# Nanobody variants against a cadherin domain of Fat 4

The target was a cadherin domain of human Protocadherin Fat 4.

Target sequence: GSSHYQAGVPEDAVVGSSVLQVAAADADEGTNADIRYRLQDEGTPFQMDPETGLITVREPLDFEARRQYSLTVQAMDRGVPSLTGRAEALIQLLDVNDNDPVV

Starting nanobody, numbered sequentially along the chain: AVQLQASGGGFVQPGGSLRLSCAASGFTSDDYSIGWFRQAPGKEREFVSAILWRYGFTYYADSVKGRFTISRDNSKNTVYLQMNSLRAEDTATYYCAANERFASVVLGEDTYDYWGQGTQVTVSS

A model of the two together, with the target as the first chain:
């Protein structure tokens, strides 16, 4: 796992599309310590699976409304907030209405 | 199984050009991305450029913007990296890599599940 993640996602990515995977560095054997993931940010078009750390699209993206999101991810050892790690995810929207040719 | 073969490396003078190829096979759909990474001796591997196959969308590291161009040839299942205005700092082993899990370009190498053999690019006078 890393503390900083970056991805570019097309603005027309459908709801449910996988964007980025966050993983705590010590999500080790035993999983009895259960790593739980949470986005601290509200009102974004993204959601996070608390068991896997997968960020997916929750609602349609709109490049003209907002071009990027800086998300804070909390990883909670044993699901307890006091035993947390943090990561930052920068998600840039990609303008698929660009007139650049695709070869 | 997904297989990637990078080629096209070589020796070139500063200011010169090279074109790298990444031949890809074994994908089950068009929902994948191909990225180029490079690693100079003693340094960590770094992102160079990537393309989302289905959309044709391209992304570049700041250090190569304006000098490198990534493209695809659907008929050959091949991604190209055209490298212009090469500098000594571009000397590295270049690797192509792929991911099938994400609708996005991801700059971190950890999300790329398939890696080709490297091809050496040396920029020297």
């Amino acid at each position: 796992g890393s503390s900083h993640y970056q991805a570019g996602v097309p603005e027309d990515a459908v709801v449910g599309s996988s964007v980025l995977q966050v993983a705590a560095a010590d999500a080790d054997e035993g999983t009895n310590a259960d790593i739980r993931y949470r986005l601290q940010d509200e009102g974004t078009p993204f959601q996070m699976d608390p068991e896997t750390g997968l960020i997916t699209v929750r609602e349609p993206l709109d490049f003209e409304a907002r071009r990027q999101y800086s998300l804070t991810v909390q990883a909670m050892d044993r699901g307890v907030p006091s035993l947390t790690g943090r990561a930052e995810a920068l998600i840039q929207l990609l303008d698929v209405n660009d007139n650049d040719p695709v070869v | 199984a997904v297989q990637l073969q990078a080629s096209g490396g070589g020796f070139v003078q500063p200011g010169g050009s090279l074109r790298l190829s990444c031949a890809a096979s074994g994908f089950t759909s068009d929902d994948y991305s191909i990225g180029w990474f490079r690693q100079a001796p003693g340094k960590e591997r770094e992102f160079v450029s990537a393309i989302l196959w289905r959309y044709g969308f391209t992304y570049y590291a700041d250090s190569v913007k304006g000098r490198f161009t990534i493209s695809r040839d659907n008929s050959k299942n091949t991604v190209y990296l055209q490298m212009n205005s090469l500098r000594a700092e571009d000397t590295a082993t270049y690797y192509c890599a792929a991911n099938e899990r994400f609708a996005s370009v991801v700059l971190g190498e950890d999300t790329y599940d398939y890696w080709g053999q490297g091809t050496q690019v040396t920029v020297s006078s």

Every structure and binding outcome described here was computed, and none rests on an experimental measurement.

## CDR3 along the target strands, and neighbouring CDR2

Step 1, Ser104Ala in the binder's CDR3, left predicted binding about unchanged, so the starting design remained the incumbent, the best design so far. Serine had rested against target Val9 and Val19 and hydrogen-bonded to the Val19 backbone. Alanine, lacking the hydroxyl, kept only the Val9 contact, while binder Phe57 gained contact with target Asp95. The hydrogen bond appeared dispensable.

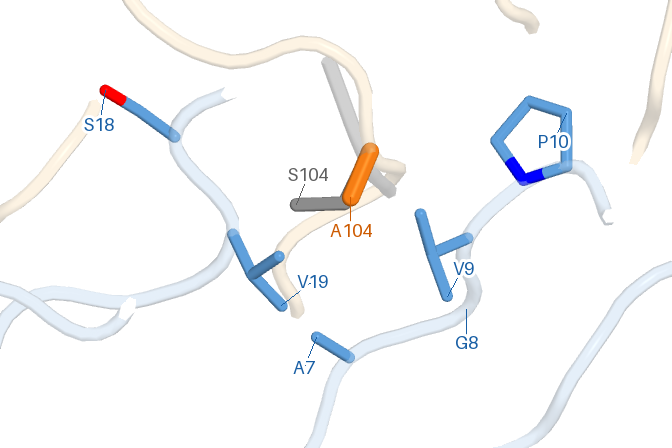
Ser104Ala near target Val9 and Val19, with the old side chain gray, the new one orange and target residues blue. Only one of the repeated predictions is pictured each time, with dashes for its possible hydrogen bonds; the text counts only contacts that most of the models share.

In step 2, Val105Ser in CDR3 scored below the incumbent. The valine backbone had hydrogen-bonded to that of target Gly8, whereas the variant could not be placed reliably. Serine has the same backbone groups, so valine's branched, nonpolar side chain may have helped hold them in a strand-like shape.

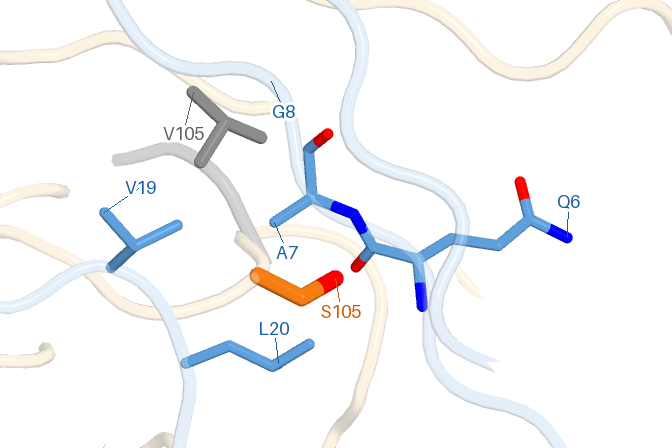
Val105Ser laid onto the incumbent's pose, near target Gln6, Ala7 and Gly8.

Step 3 introduced Gly56Asn in CDR2, which tied with the incumbent in silico and was not kept. Glycine had only grazed the target's Val102, and asparagine found no lasting partner. Binder Phe102 also lost its contact with target Leu54, apparently at little cost.

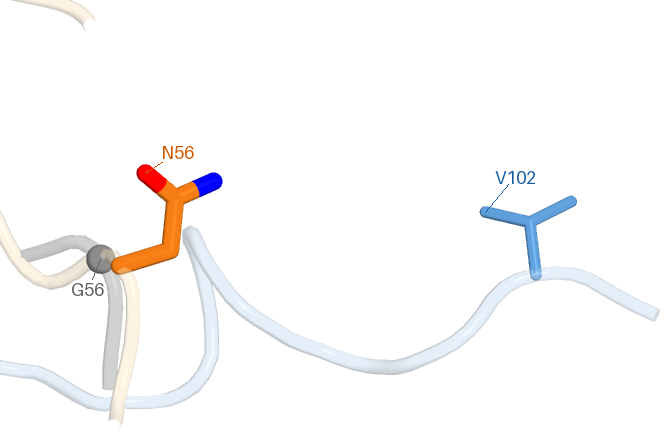
Gly56Asn, shown with the target's Val102.

Phe102Val, in the binder's CDR3, was predicted to weaken binding in step 4. The phenylalanine had lain across target Ser18, Val19, Leu20 and Gln21 and reached Leu54. No dependable pose emerged with valine, which was probably too small to cover that surface.

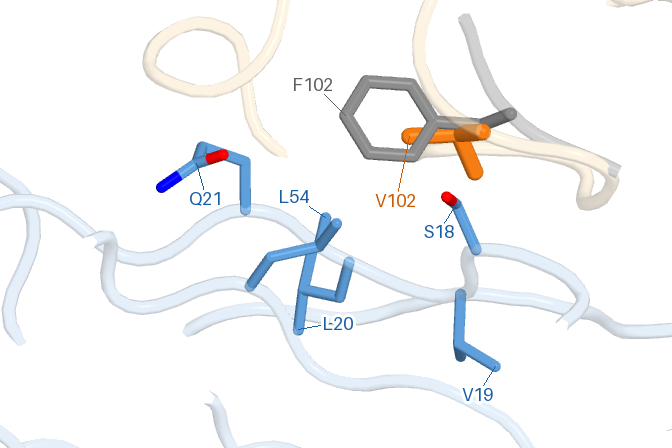
Phe102Val beside target Ser18 to Gln21 and Leu54.

Step 5, Val105His, underperformed in silico. The backbone pairing with target Gly8 gave way to an uncertain placement of the binder. Histidine is larger and more polar than valine and lacks its branch at the beta carbon, and any of these differences could have mattered.

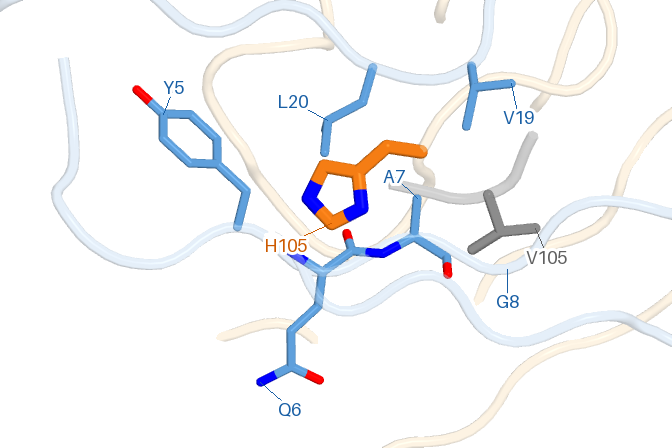
Val105His laid onto the incumbent's pose, alongside target Tyr5 to Gly8.

Step 6 combined Val105Ala with Leu107Lys in CDR3 and scored below the incumbent. Binder Val105 and Leu107 had made backbone hydrogen bonds to target Gly8 and Gln6, respectively, with the leucine also leaning on Gln6. The variant had no well-defined pose, and the effect of trimming one side chain could not be separated from that of charging the other.

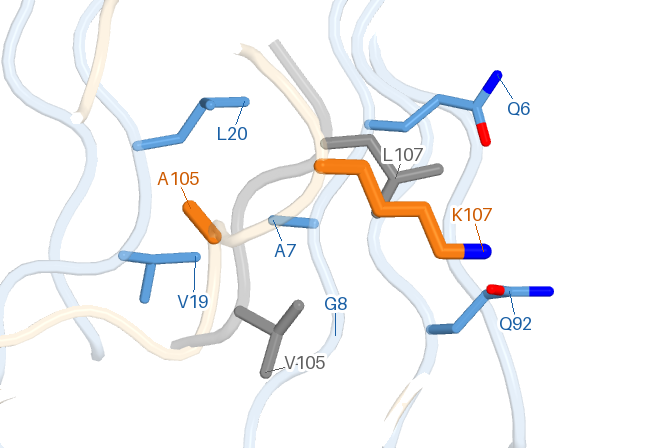
Val105Ala and Leu107Lys laid onto the incumbent's pose, near target Gln6, Gly8 and Gln92.

With Phe102Ile in step 7, predicted binding weakened. The ring's contacts with target Ser18 to Gln21 and Leu54 were not replaced by any trustworthy arrangement. Because isoleucine is also strongly hydrophobic, the result suggested that this patch favored a broad, flat side chain.

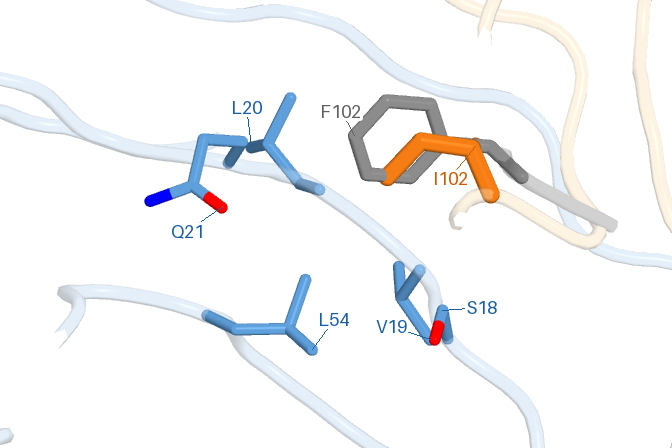
Phe102Ile beside target Ser18 to Gln21 and Leu54.

Step 8, Val105Asn, scored about level with the incumbent and was not carried forward. The binder adopted a different pose: instead of pairing with target Gly8, residue 105 lay against target Tyr5 and hydrogen-bonded to the Gln6 backbone. The tie therefore did not show that asparagine could replace valine in the original arrangement.

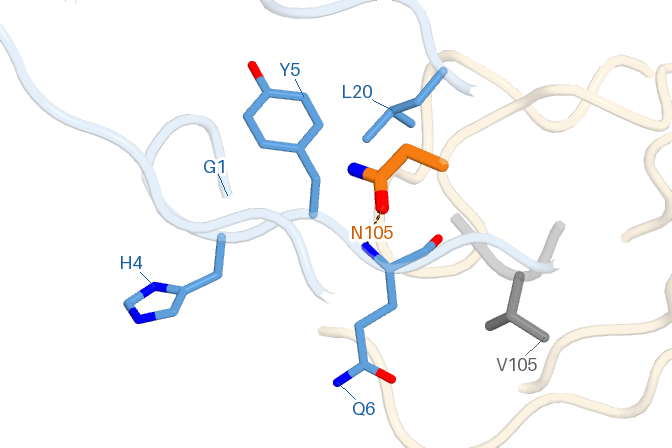
Val105Asn near target Tyr5 and Gln6, with the old binder laid onto the new pose.

## CDR2 around target Pro10 and Leu94

Step 9 paired Leu52Tyr in CDR2 with Phe102His in CDR3, and the pair underperformed in silico. Leucine had contacted target Pro10, and phenylalanine the patch around target Leu20, but the variant's position was unresolved. Tyrosine may have crowded the proline, or histidine's smaller, polar ring may have covered its patch poorly.

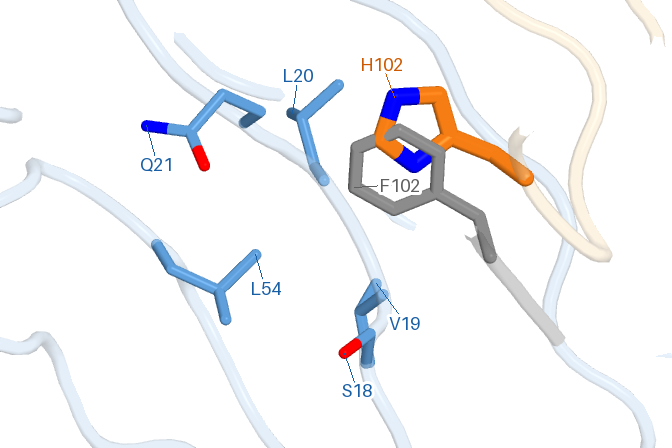
Phe102His beside target Ser18 to Gln21 and Leu54.

In step 10, Phe57Met in CDR2 and Leu107Lys in CDR3 were together predicted to weaken binding. The original residues had rested on target Leu94 and Gln6, respectively, and no reliable complex was obtained after the exchange. Lys107 had now appeared in two lower-scoring variants, but never alone, so its responsibility remained unproven.

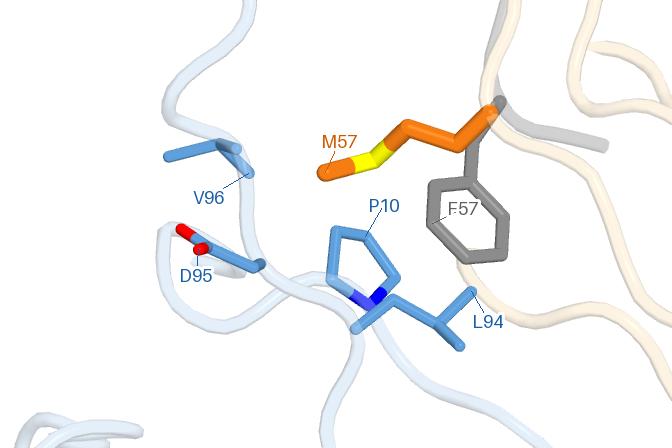
Phe57Met near target Pro10 and Leu94 to Val96.

Step 11, Phe57His, outperformed the incumbent in silico and replaced it. Where phenylalanine had contacted target Leu94, histidine settled against target Pro10 and Val96 and hydrogen-bonded to Asp12. An imidazole offers both a flat face and polar nitrogens, which plausibly suited a site with nonpolar residues beside a carboxylate.

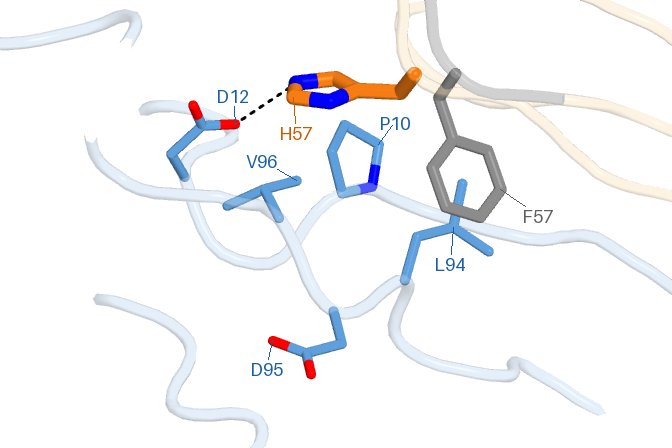
Phe57His among target Pro10, Asp12, Leu94 and Val96.

## The middle of CDR3

Val105Tyr, added to the His57 design in step 12, scored below it. Valine had paired its backbone with target Gly8, while the tyrosine variant found no convincing pose. Tyrosine is common in strands, so its bulk seemed a likelier problem than its backbone preference.

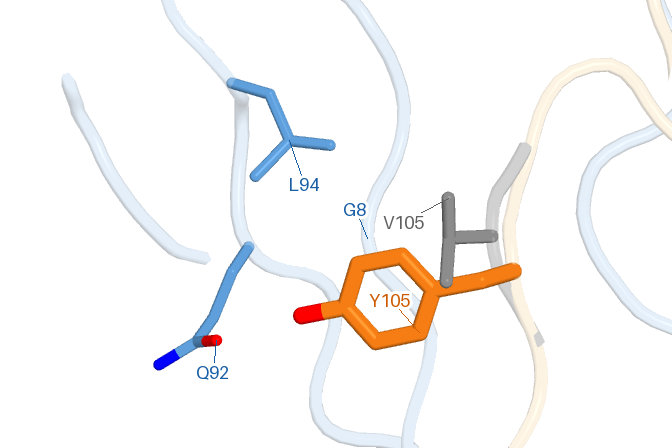
Val105Tyr near target Gly8, Gln92 and Leu94.

Step 13, Phe102Tyr, made little difference to predicted binding, and the incumbent stayed. Tyrosine still covered target Ser18, Val19 and Leu20, though no longer Gln21, and binder Tyr59 gained a hydrogen bond to target Gln6. The six-membered aromatic ring appeared to be the useful feature, with no net benefit from the hydroxyl.

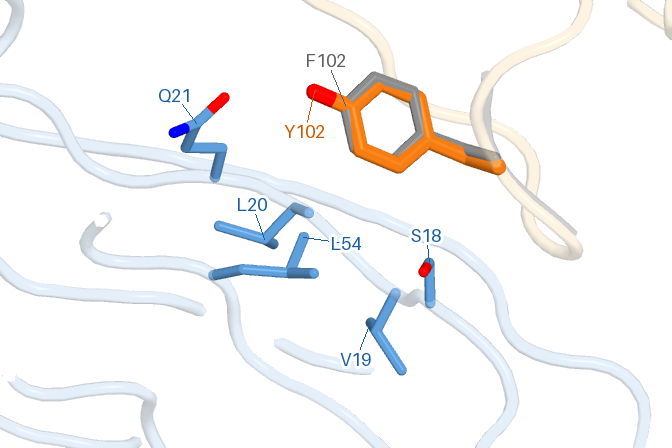
Phe102Tyr beside target Ser18 to Gln21 and Leu54.

Step 14 brought Arg101Lys and Val105Ile into CDR3 and was predicted to strengthen binding greatly, so both were carried forward. Lysine only brushed target Ser18, as arginine had, and isoleucine preserved the backbone bond to target Gly8. Elsewhere, binder His57 picked up contact with target Leu94, and binder Val106 with target Leu20.

Isoleucine keeps valine's beta branch and adds a carbon, which may have seated the loop more snugly. However, these modest contact changes did not explain so large a gain, and neither mutation was tested alone.

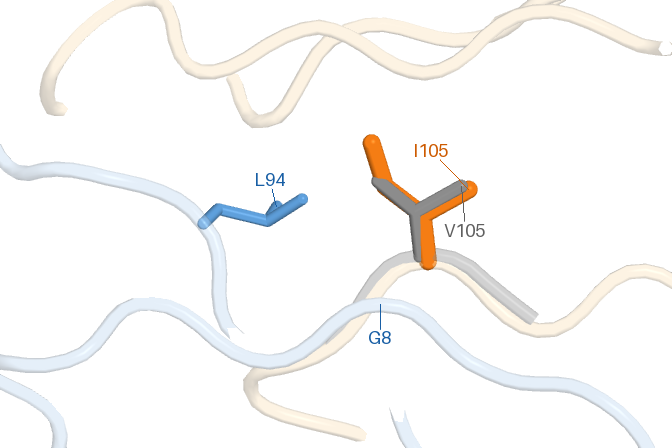
Val105Ile near target Gly8 and Leu94.

In step 15, Phe102Val was tried on this new incumbent and scored far below it. Valine still touched target Ser18, Val19 and Leu20 but lost Gln21, while binder Ala103 gained a backbone hydrogen bond to target Ser18. The size of the drop suggested that reaching mostly the same residues was no substitute for covering them with a ring.

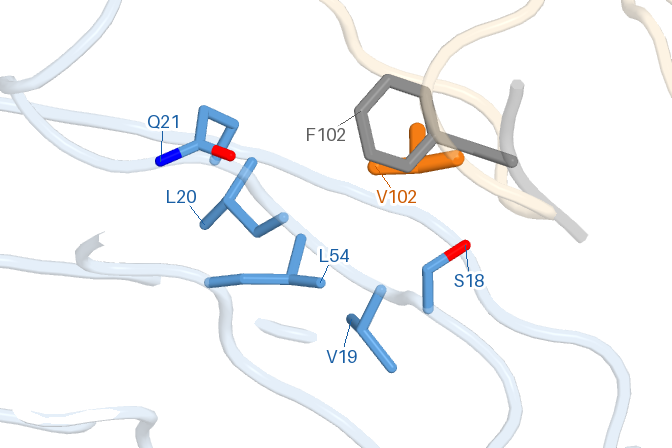
Phe102Val with target Ser18 to Gln21 and Leu54.

## The target surface from Gln21 to Val9

Step 16, Thr111Gln in CDR3, scored above the incumbent and took its place. Threonine had made no persistent target contact, whereas glutamine lay against target Gln21 and hydrogen-bonded to its backbone. The longer side chain probably carried a polar group across a gap that threonine could not span. The gain came even though binder His57 lost contact with target Leu94.

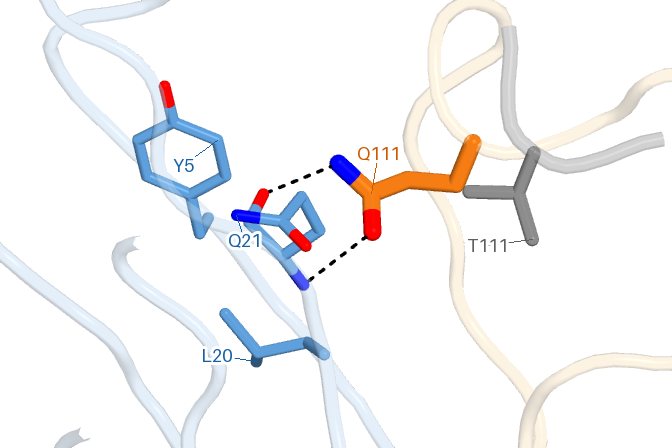
Thr111Gln near target Tyr5, Leu20 and Gln21.

Step 17 joined Tyr55Phe in CDR2 with Ser104Phe in CDR3 and underperformed by a wide margin in silico. Binder Tyr55, which had touched target Pro10 at the start, had no stable contact in the incumbent, while Ser104 still sat against target Val9 and Val19 and bonded to the Val19 backbone. The variant could not be positioned with confidence. Since alanine had been tolerated at 104, crowding by phenylalanine was a plausible cause, although Tyr55Phe could have contributed.

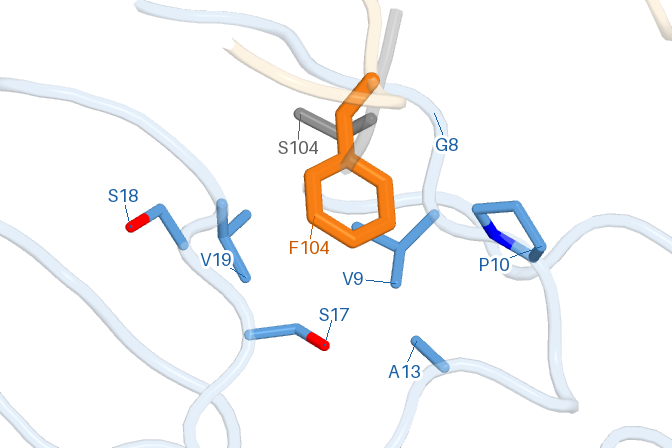
Ser104Phe among target Val9, Pro10, Ser18 and Val19.

## The interface as a whole

The best design was the incumbent from step 16, which carried Phe57His, Arg101Lys, Val105Ile and Thr111Gln. It scored far above the start, and its interface was predicted with confidence.

Final sequence: AVQLQASGGGFVQPGGSLRLSCAASGFTSDDYSIGWFRQAPGKEREFVSAILWRYGHTYYADSVKGRFTISRDNSKNTVYLQMNSLRAEDTATYYCAANEKFASIVLGEDQYDYWGQGTQVTVSS

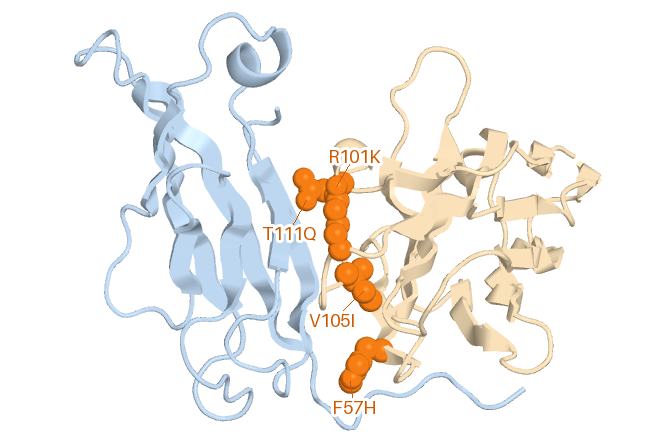
The whole final complex, with the target pale blue, the binder pale orange and side chains that differ from the start as orange spheres.

The predictions favored a CDR3 that paired backbone to backbone with the target, through binder Ala103, Ile105 and Leu107 opposite target Ser18, Gly8 and Gln6. They preferred phenylalanine or tyrosine at binder position 102, a small residue at 104, and a beta-branched, nonpolar residue at 105, where isoleucine did best in company with Lys101. Binder Val106 rested on target Leu20, and the long, polar Gln111 extended the interface to target Gln21.

In CDR2, the predictions favored histidine at 57, against target Pro10 and Val96, although its hydrogen bond to Asp12 was absent from the final model. Binder Leu52 also met target Pro10, while binder Tyr59 hydrogen-bonded to target Gln6 and Gln92 and lay against Gln92 and Leu94.

The models disfavored valine or isoleucine at binder position 102, and serine, histidine or tyrosine at 105. Binder Phe104 and Lys107 also looked worth avoiding, though the evidence against them came only from paired mutations.